Designing a minibinder against a Caballeronia temeraria sensor kinase

A methionine stands at the start of a helix in the target, just after a loop of proline, phenylalanine and leucine. Beside it runs another helix, whose nonpolar face is fringed with glutamates. This site belongs to the PAS/PAC sensor hybrid histidine kinase of Caballeronia temeraria, and the starting design is a 67-residue minibinder that meets it with two helices.

The target sequence, which may be a single domain of the protein: MPVSATILERVVAKASNPATILVVDDEEAIRLLLSEVLTEAGYRVLEAPDASGALTVVVSNARLDLLITDIGLPGGMDGHRLAALARQMREDLAIVLISGHGEIARDQQSGHDMHLLRKPFLMEELTSTVSHLLSGAV

The starting binder sequence: SLADLIREAREIARREGIPERAFLNFAMFSLGEVRRQVEAEGHGDRAEAVVERRMRKKLTDFIPAAQ

In silico complex, binder last:
């Protein structure tokens, strides 16, 4: 498998410092699928089931380039508030908010550092959004 | 659990040669659709069981070699 090994070596070297994304969703199945999609796209993925777990990552020294959070988190702090607090702690953090069908995103903004995705969405919508936010937009 | 169901289906899909991206796209979109439908129907405490049952059917239909 010498050709395959050479190709894998190039891919590994190219992604030797991949962007790190934190995925926050209380539904294990959704968190699983998001994590797998982003890993397949070449990102390093951290997971949290709620805002408390997410904040533990945000206040740590871990590299974190983008936060993806469902708006409808349990436990009193929704995804809007989590994102705002995370941005106060990490000014360069890119944000993707995910809304369900019954959730209304007040002040829903798509901009240079934040984007709203409405469920259901395709893999390509997610990965394109992440890539765009991390590239600084062209 | 629903996550276990999805993990099992992914393993079967991989063994049957279904491309990983095709499986992930199907599973992610289908779960969103099923949850939307179940929420609109108002199943109360039974909603999760209904979601899991419908997802099982969709995943089985998607993977013909689950034959």
């Amino acid at each position: 498998m010498p050709v395959s090994a050479t190709i894998l070596e190039r891919v590994v070297a190219k992604a030797s410092n991949p962007a790190t994304i934190l995925v926050v969703d209380d539904e294990e199945a959704i968190r699983l699928l998001l994590s797998e999609v982003l890993t397949e796209a070449g990102y390093r993925v951290l997971e949290a089931p709620d805002a408390s777990g997410a904040l533990t990552v945000v206040v740590s020294n871990a590299r974190l380039d983008l936060l993806i959070t469902d708006i409808g988190l349990p436990g009193g702090m929704d995804g809007h508030r989590l994102a705002a607090l995370a941005r106060q702690m990490r000014e360069d953090l890119a944000i993707v908010l995910i809304s369900g069908h019954g959730e209304i995103a007040r002040d829903q903004q798509s901009g240079h550092d934040m984007h709203l995705l409405r469920k259901p969405f395709l893999m390509e919508e997610l990965t394109s959004t992440v890539s765009h936010l991390l590239s600084g937009a062209v | 659990s629903l996550a276990d169901l999805i993990r099992e289906a992914r393993e079967i899909a991989r063994r049957e040669g279904i491309p990983e991206r095709a499986f992930l796209n199907f599973a992610m979109f289908s779960l969103g659709e099923v949850r939307r439908q179940v929420e609109a129907e108002g199943h109360g405490d039974r909603a999760e069981a209904v979601v899991e049952r419908r997802m099982r059917k969709k995943l089985t239909d998607f993977i013909p070699a689950a034959q």

All structures here are computed, as are all effects on binding, and nothing is measured. Each variant is made from the best design so far and compared with it, and substitutions always refer to the binder.

1. Should I expect R10Y with N25L to boost binding? No, expect a steep decline. In the starting design, R10 on the first helix forms a salt bridge with target E36, while N25 on the second hydrogen-bonds to target E124 and the backbone of target M123. Tyrosine lacks the charge, and a leucine side chain cannot hydrogen-bond. Either loss could matter, but the variant cannot be placed reliably on the target, and neither substitution is kept.

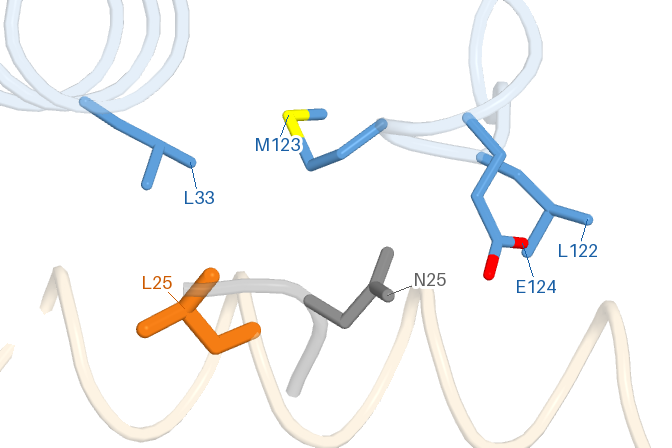
N25L near target L122, M123 and E124, with the old side chain in gray, the new one in orange and the target's residues in blue. The close-ups each come from a single predicted structure, whose polar contacts are dashed; only those that persist from model to model count as bonds in the text.

2. Can I order A3Q with L31E without worrying about losing binding? No, predicted binding drops sharply. Binder A3 rests against target E28, and binder L31 covers target A29 and I30. The variant has no trustworthy modelled position, so its contacts are unknown. A glutamate on that nonpolar patch, near the acidic target E27, is a plausible cause, though A3Q may share the blame.

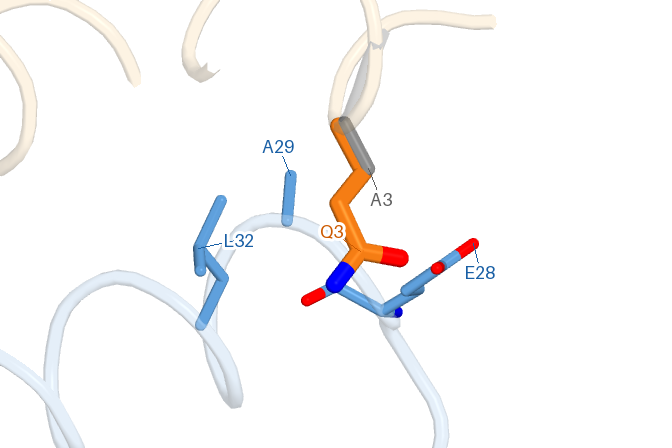
A3Q near target E28, A29 and L32, with the variant laid onto the earlier design's pose.

3. If L24K were made, would binding to the target suffer? Yes, it is predicted to suffer. L24, on the binder's second helix, lies against target E36 and V37. Lysine gives up both for a salt bridge with target E40, and binder I6 loses its hold on target L32 and L33. The new charge pair apparently does not repay the lost packing.

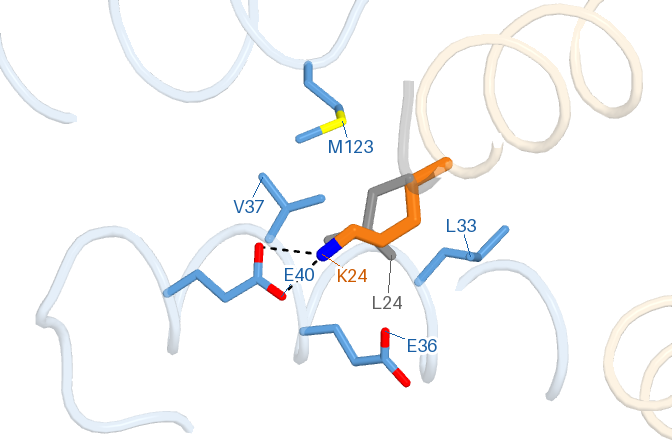
L24K with target E36, V37 and E40.

4. Is A27N with R35Y expected to enhance or reduce affinity? It is expected to reduce it. Binder position 27 touches target L33 before and after, but now puts a polar amide against that leucine. Y35 trades a salt bridge with target E27 for a hydrogen bond and also reaches target I30. Elsewhere, binder N25 loses its hydrogen bond to target E124. The two substitutions cannot be separated here, and the starting design stays.

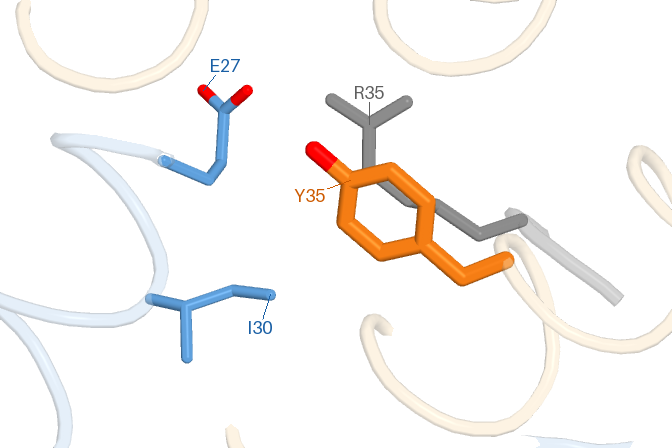
R35Y with target E27 and I30.

5. Would the G32R variant outcompete the best design so far for the target? Plausibly not, as they are predicted to be evenly matched. Binder G32 only grazes target P120. Arginine settles against that proline but finds no charged partner. Binder R21 gains contact with target V37 while binder I6 loses target L33, so the changes may cancel. Glycine stays.

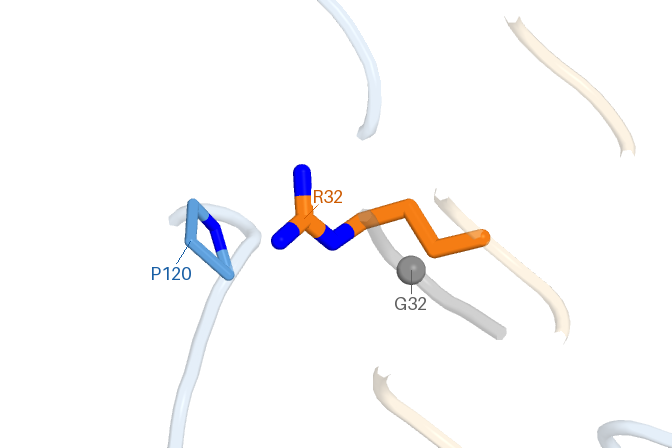
G32R beside target P120.

6. Should I expect M28F to boost binding? Yes, a boost is predicted. M28, midway along the binder's second helix, touches target L33, V37, F121 and M123. Phenylalanine lets go of V37, keeps the others and adds target I30, K119 and P120, while binder F29 gains target F121. The broad, rigid ring probably fills the space between the target's helix and loop more fully. M28F is carried forward.

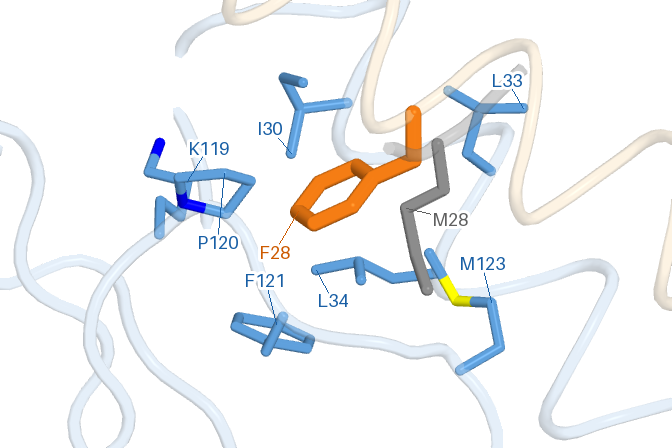
M28F among target I30, L33, K119, P120, F121 and M123.

7. Can I order I6Y without worrying about losing binding? No, a large loss is expected. I6, on the binder's first helix, begins the series against target L32 and L33. Tyrosine touches L33 and hydrogen-bonds to target E36, but binder E20, R21 and A27 lose their respective contacts with target E40, V37 and L33. The larger ring may prop the second helix away from the target, so isoleucine stays.

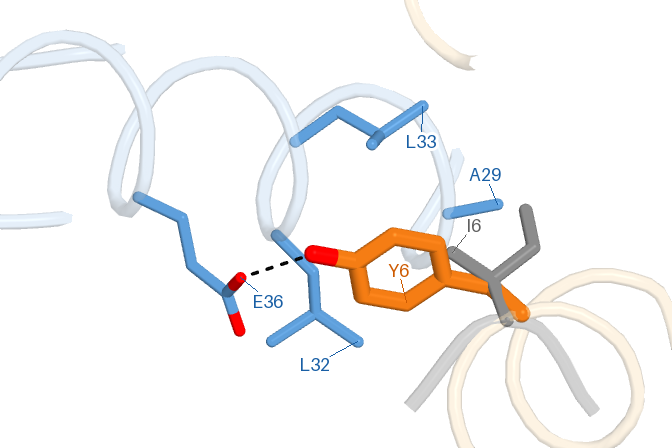
I6Y with target L32, L33 and E36.

8. If F28I and F29L were made, would binding suffer? Yes, computed binding suffers badly. Of all the target residues that binder F28 reaches, I28 retains only L33. Binder L29 keeps target L122 but loses P120 and F121. The smaller side chains seem unable to cover the target's loop, and new contacts from binder R21 and L24 to target M123 do not make up for it.

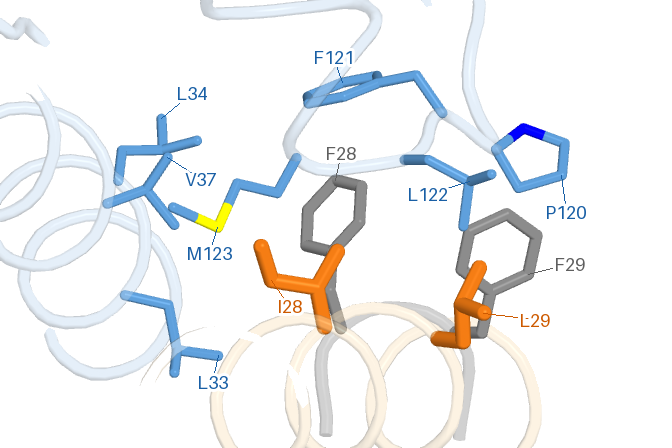
F28I and F29L with target L33, P120, F121, L122 and M123.

9. Is N25I expected to enhance or reduce affinity? It is expected to reduce it greatly. Binder N25 nestles against target L122 and M123, hydrogen-bonding to the M123 backbone and to target E124. With isoleucine, no dependable arrangement of the complex emerges. This single substitution suggests that the amide anchors the binder, and that N25L could have been enough to cause the decline in the first variant.

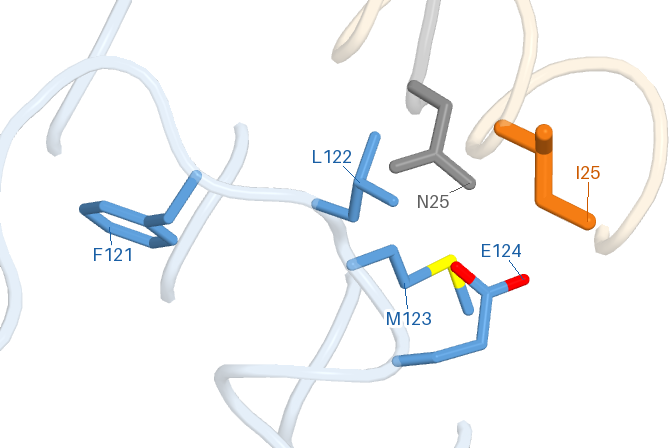
N25I near target F121, L122, M123 and E124.

10. Would the R7Q variant outcompete the best design so far? Probably not, since the two look level in the predictions. On the binder's first helix, glutamine keeps arginine's contact with target L32 but gives up the salt bridge with target E28. That bridge seems to contribute little, as is common for charge pairs exposed to water. R7 is retained.

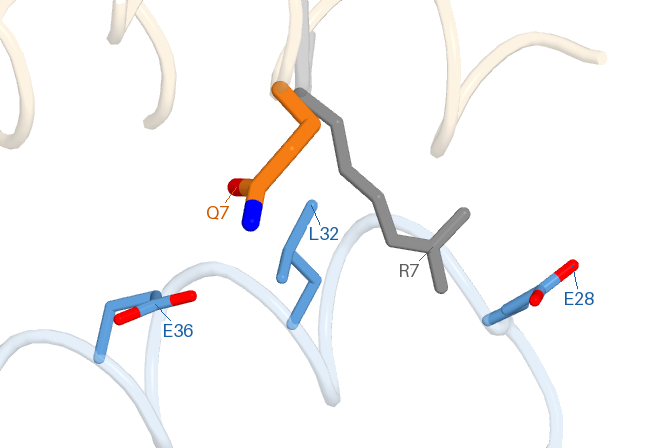
R7Q with target E28, L32 and E36.

11. Should I expect R21I to boost binding? Yes, the modelling points to a gain. R21, early in the binder's second helix, touches target V37 and forms a salt bridge with target E124. Isoleucine instead sits against target M123 and E124. A compact nonpolar side chain beside the methionine appears to be worth more than a flexible charged one. R21I joins M28F.

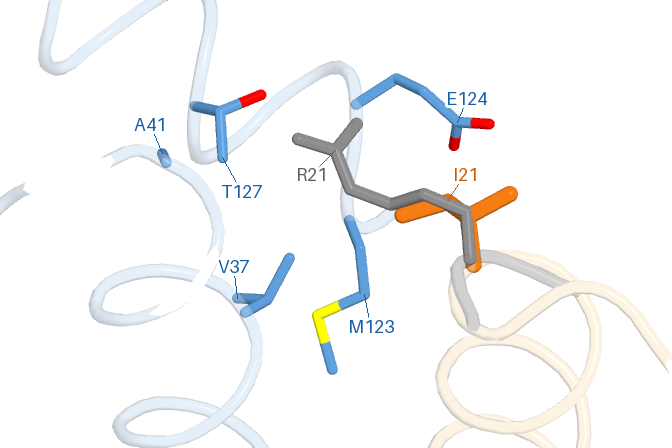
R21I with target V37, M123 and E124.

12. Can I order E20N with G32I without worrying about losing binding? Yes, binding is predicted to improve. Binder E20 holds a negative charge close to target E36 and E40, whereas the neutral asparagine hydrogen-bonds to E40. Binder G32 has no lasting contact, but isoleucine leans on target K119 and P120. Less repulsion and more packing are both plausible causes, and neither is isolated. Both substitutions are carried forward.

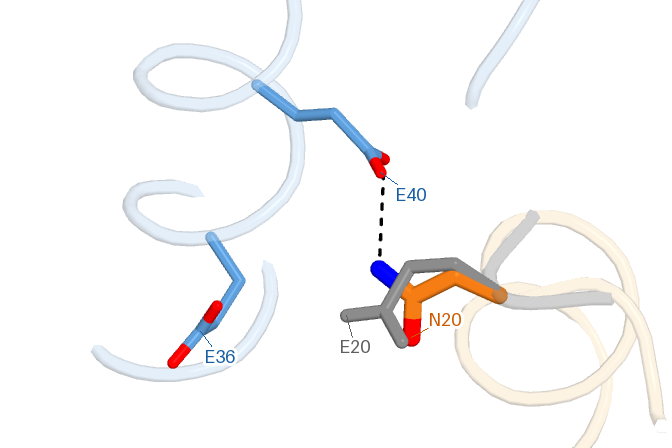
E20N with target E36 and E40.

13. If L24Y and L31K were made, would binding suffer? Yes, modelled binding weakens. Y24 keeps the leucine's contacts with target E36 and V37 and adds a hydrogen bond to target E40. K31 still touches target I30 and gains a salt bridge with target E27, but leaves target A29. Binder R10 and R35 also lose packing against target E36 and E27, respectively. The new polar contacts may not repay those losses, and both leucines stay.

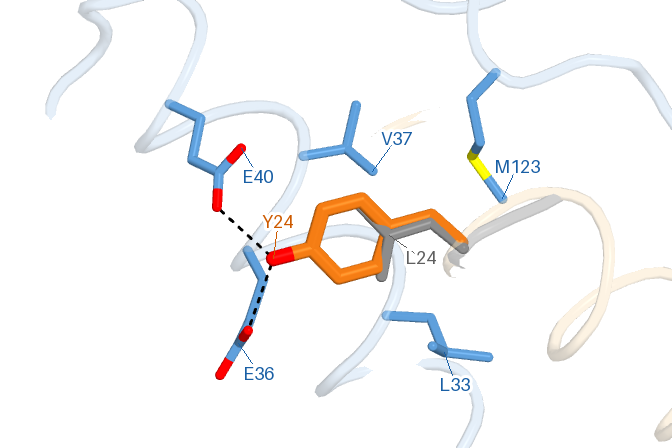
L24Y with target E36, V37 and E40.

14. Is A3V with F29Y expected to enhance or reduce affinity? It is expected to do neither. V3 keeps target E28 and adds target A29, while binder R7 loses its salt bridge with E28. Y29 covers target P120, F121 and L122 just as phenylalanine does, so the added hydroxyl seems tolerated without being useful. The pair is not adopted.

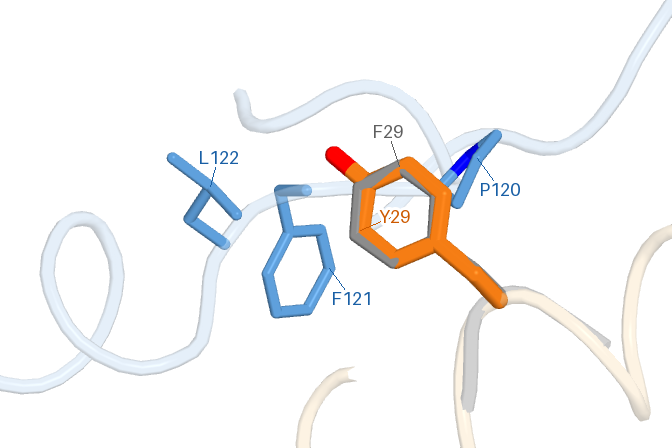
F29Y with target P120, F121 and L122.

15. Would the variant with L2A and R35K outcompete the best design so far? Plausibly not, for their computed binding is about equal. Alanine at binder position 2 only brushes target A29, which leucine lies against, and K35 preserves the salt bridge with target E27. Binder A3 picks up target A29, perhaps compensating for its shortened neighbor. Neither substitution is kept.

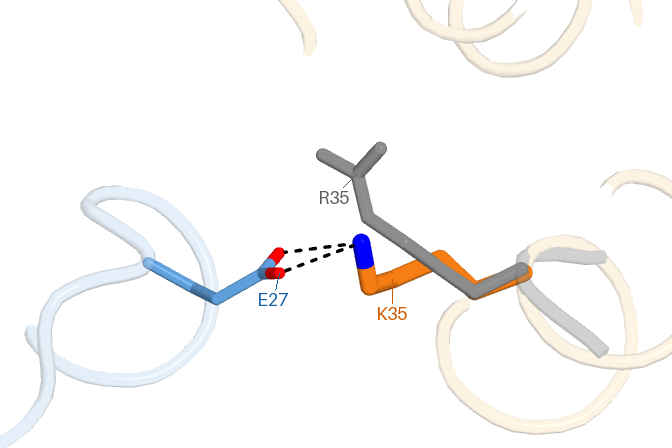
R35K beside target E27.

16. Should I expect A3E with R7M to boost binding? No, expect little change. E3 brings a like charge near target E28, but adds contacts with target A29 and L32 and a hydrogen bond to the A29 backbone. M7 loses the salt bridge with target E28, keeps target L32 and reaches target E36. Either these effects balance or this edge of the interface matters little. The design stays as it is.

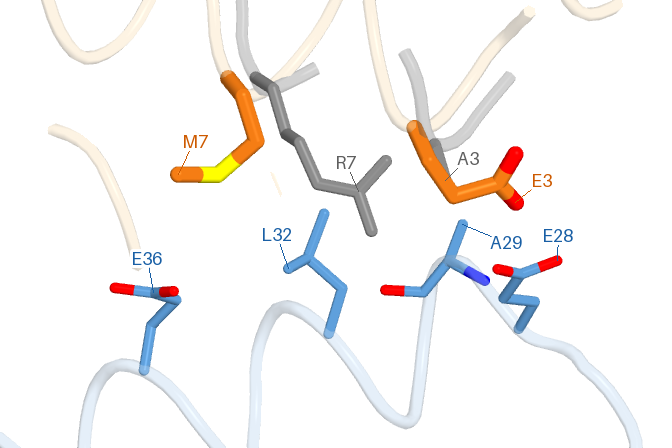
A3E and R7M with target E28, A29, L32 and E36.

17. Can I order F29I without worrying about losing binding? Yes, predicted binding holds steady. Binder F29 lies across target P120, F121 and L122, which isoleucine only skims, so the contacts do not explain the unchanged outcome. The tolerance does hint that F28I is the costlier substitution in variant 8, although that variant has leucine at position 29 and a different background. F29 is retained.

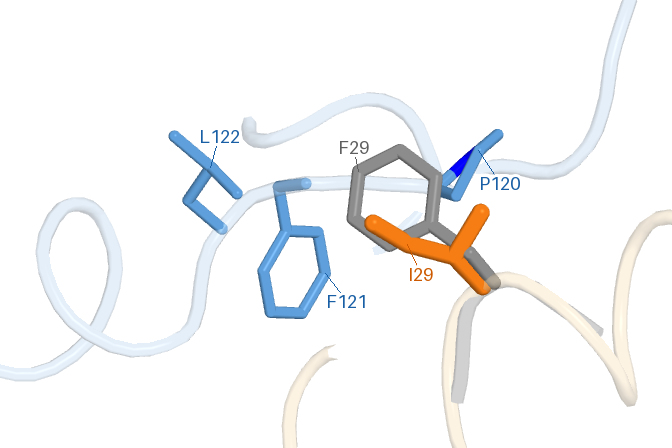
F29I with target P120, F121 and L122.

18. If L2I and R35Y were made, would binding suffer? No, it is expected to hold steady. I2 touches target A29 as leucine does. Y35 again replaces the salt bridge to target E27 with a hydrogen bond and reaches target I30, which binder F28 and L31 no longer touch. This points to A27N as the likelier problem in variant 4, without proving it. Neither substitution is adopted.

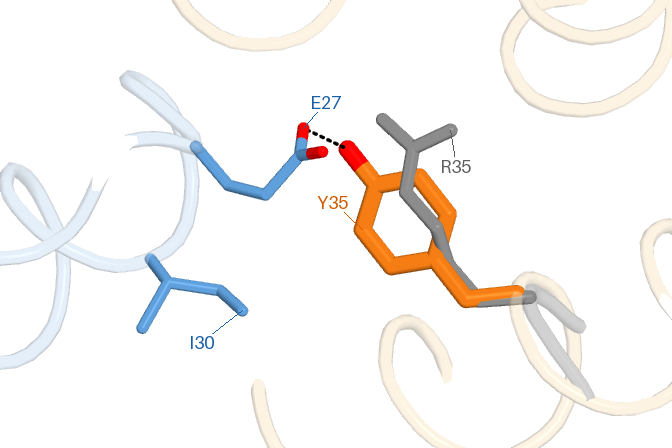
R35Y beside target E27 and I30.

The best design overall is variant 12, which carries E20N, R21I, M28F and G32I. It is predicted to bind far better than the starting design, and its interface is modelled with confidence.

Its sequence: SLADLIREAREIARREGIPNIAFLNFAFFSLIEVRRQVEAEGHGDRAEAVVERRMRKKLTDFIPAAQ

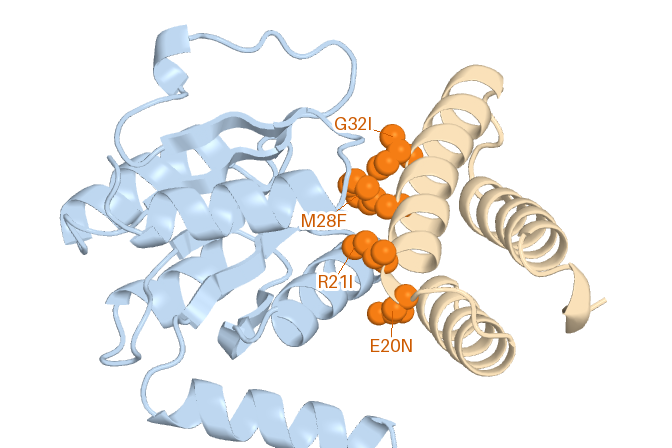
The whole final complex, with the target in pale blue, the binder in pale orange and the side chains that differ from the start as orange spheres.

The predictions favor a binder whose second helix carries the interface. At binder position 28 they favor a phenylalanine spanning target I30 and L33 on one side and target K119, P120, F121 and M123 on the other. At position 25 they favor an asparagine that hydrogen-bonds to target E124 and the M123 backbone, and at position 21 an isoleucine against that same methionine. A neutral hydrogen-bonding residue at 20, facing target E40, and an isoleucine at 32, on target K119 and P120, are favored as a pair.

Leucines at binder positions 24 and 31 and alanine at 27 look worth keeping, though the evidence for 27 and 31 comes only from paired substitutions. Binder positions 2, 3, 7, 29 and 35 can each vary with little predicted effect.

The predictions argue against an aliphatic replacement for binder N25, a tyrosine at position 6, a lysine at 24, and probably a small branched residue at 28 or a charge at 31. Although glutamates surround the site, trading nonpolar packing for a salt bridge to one of them brings no predicted benefit in these variants.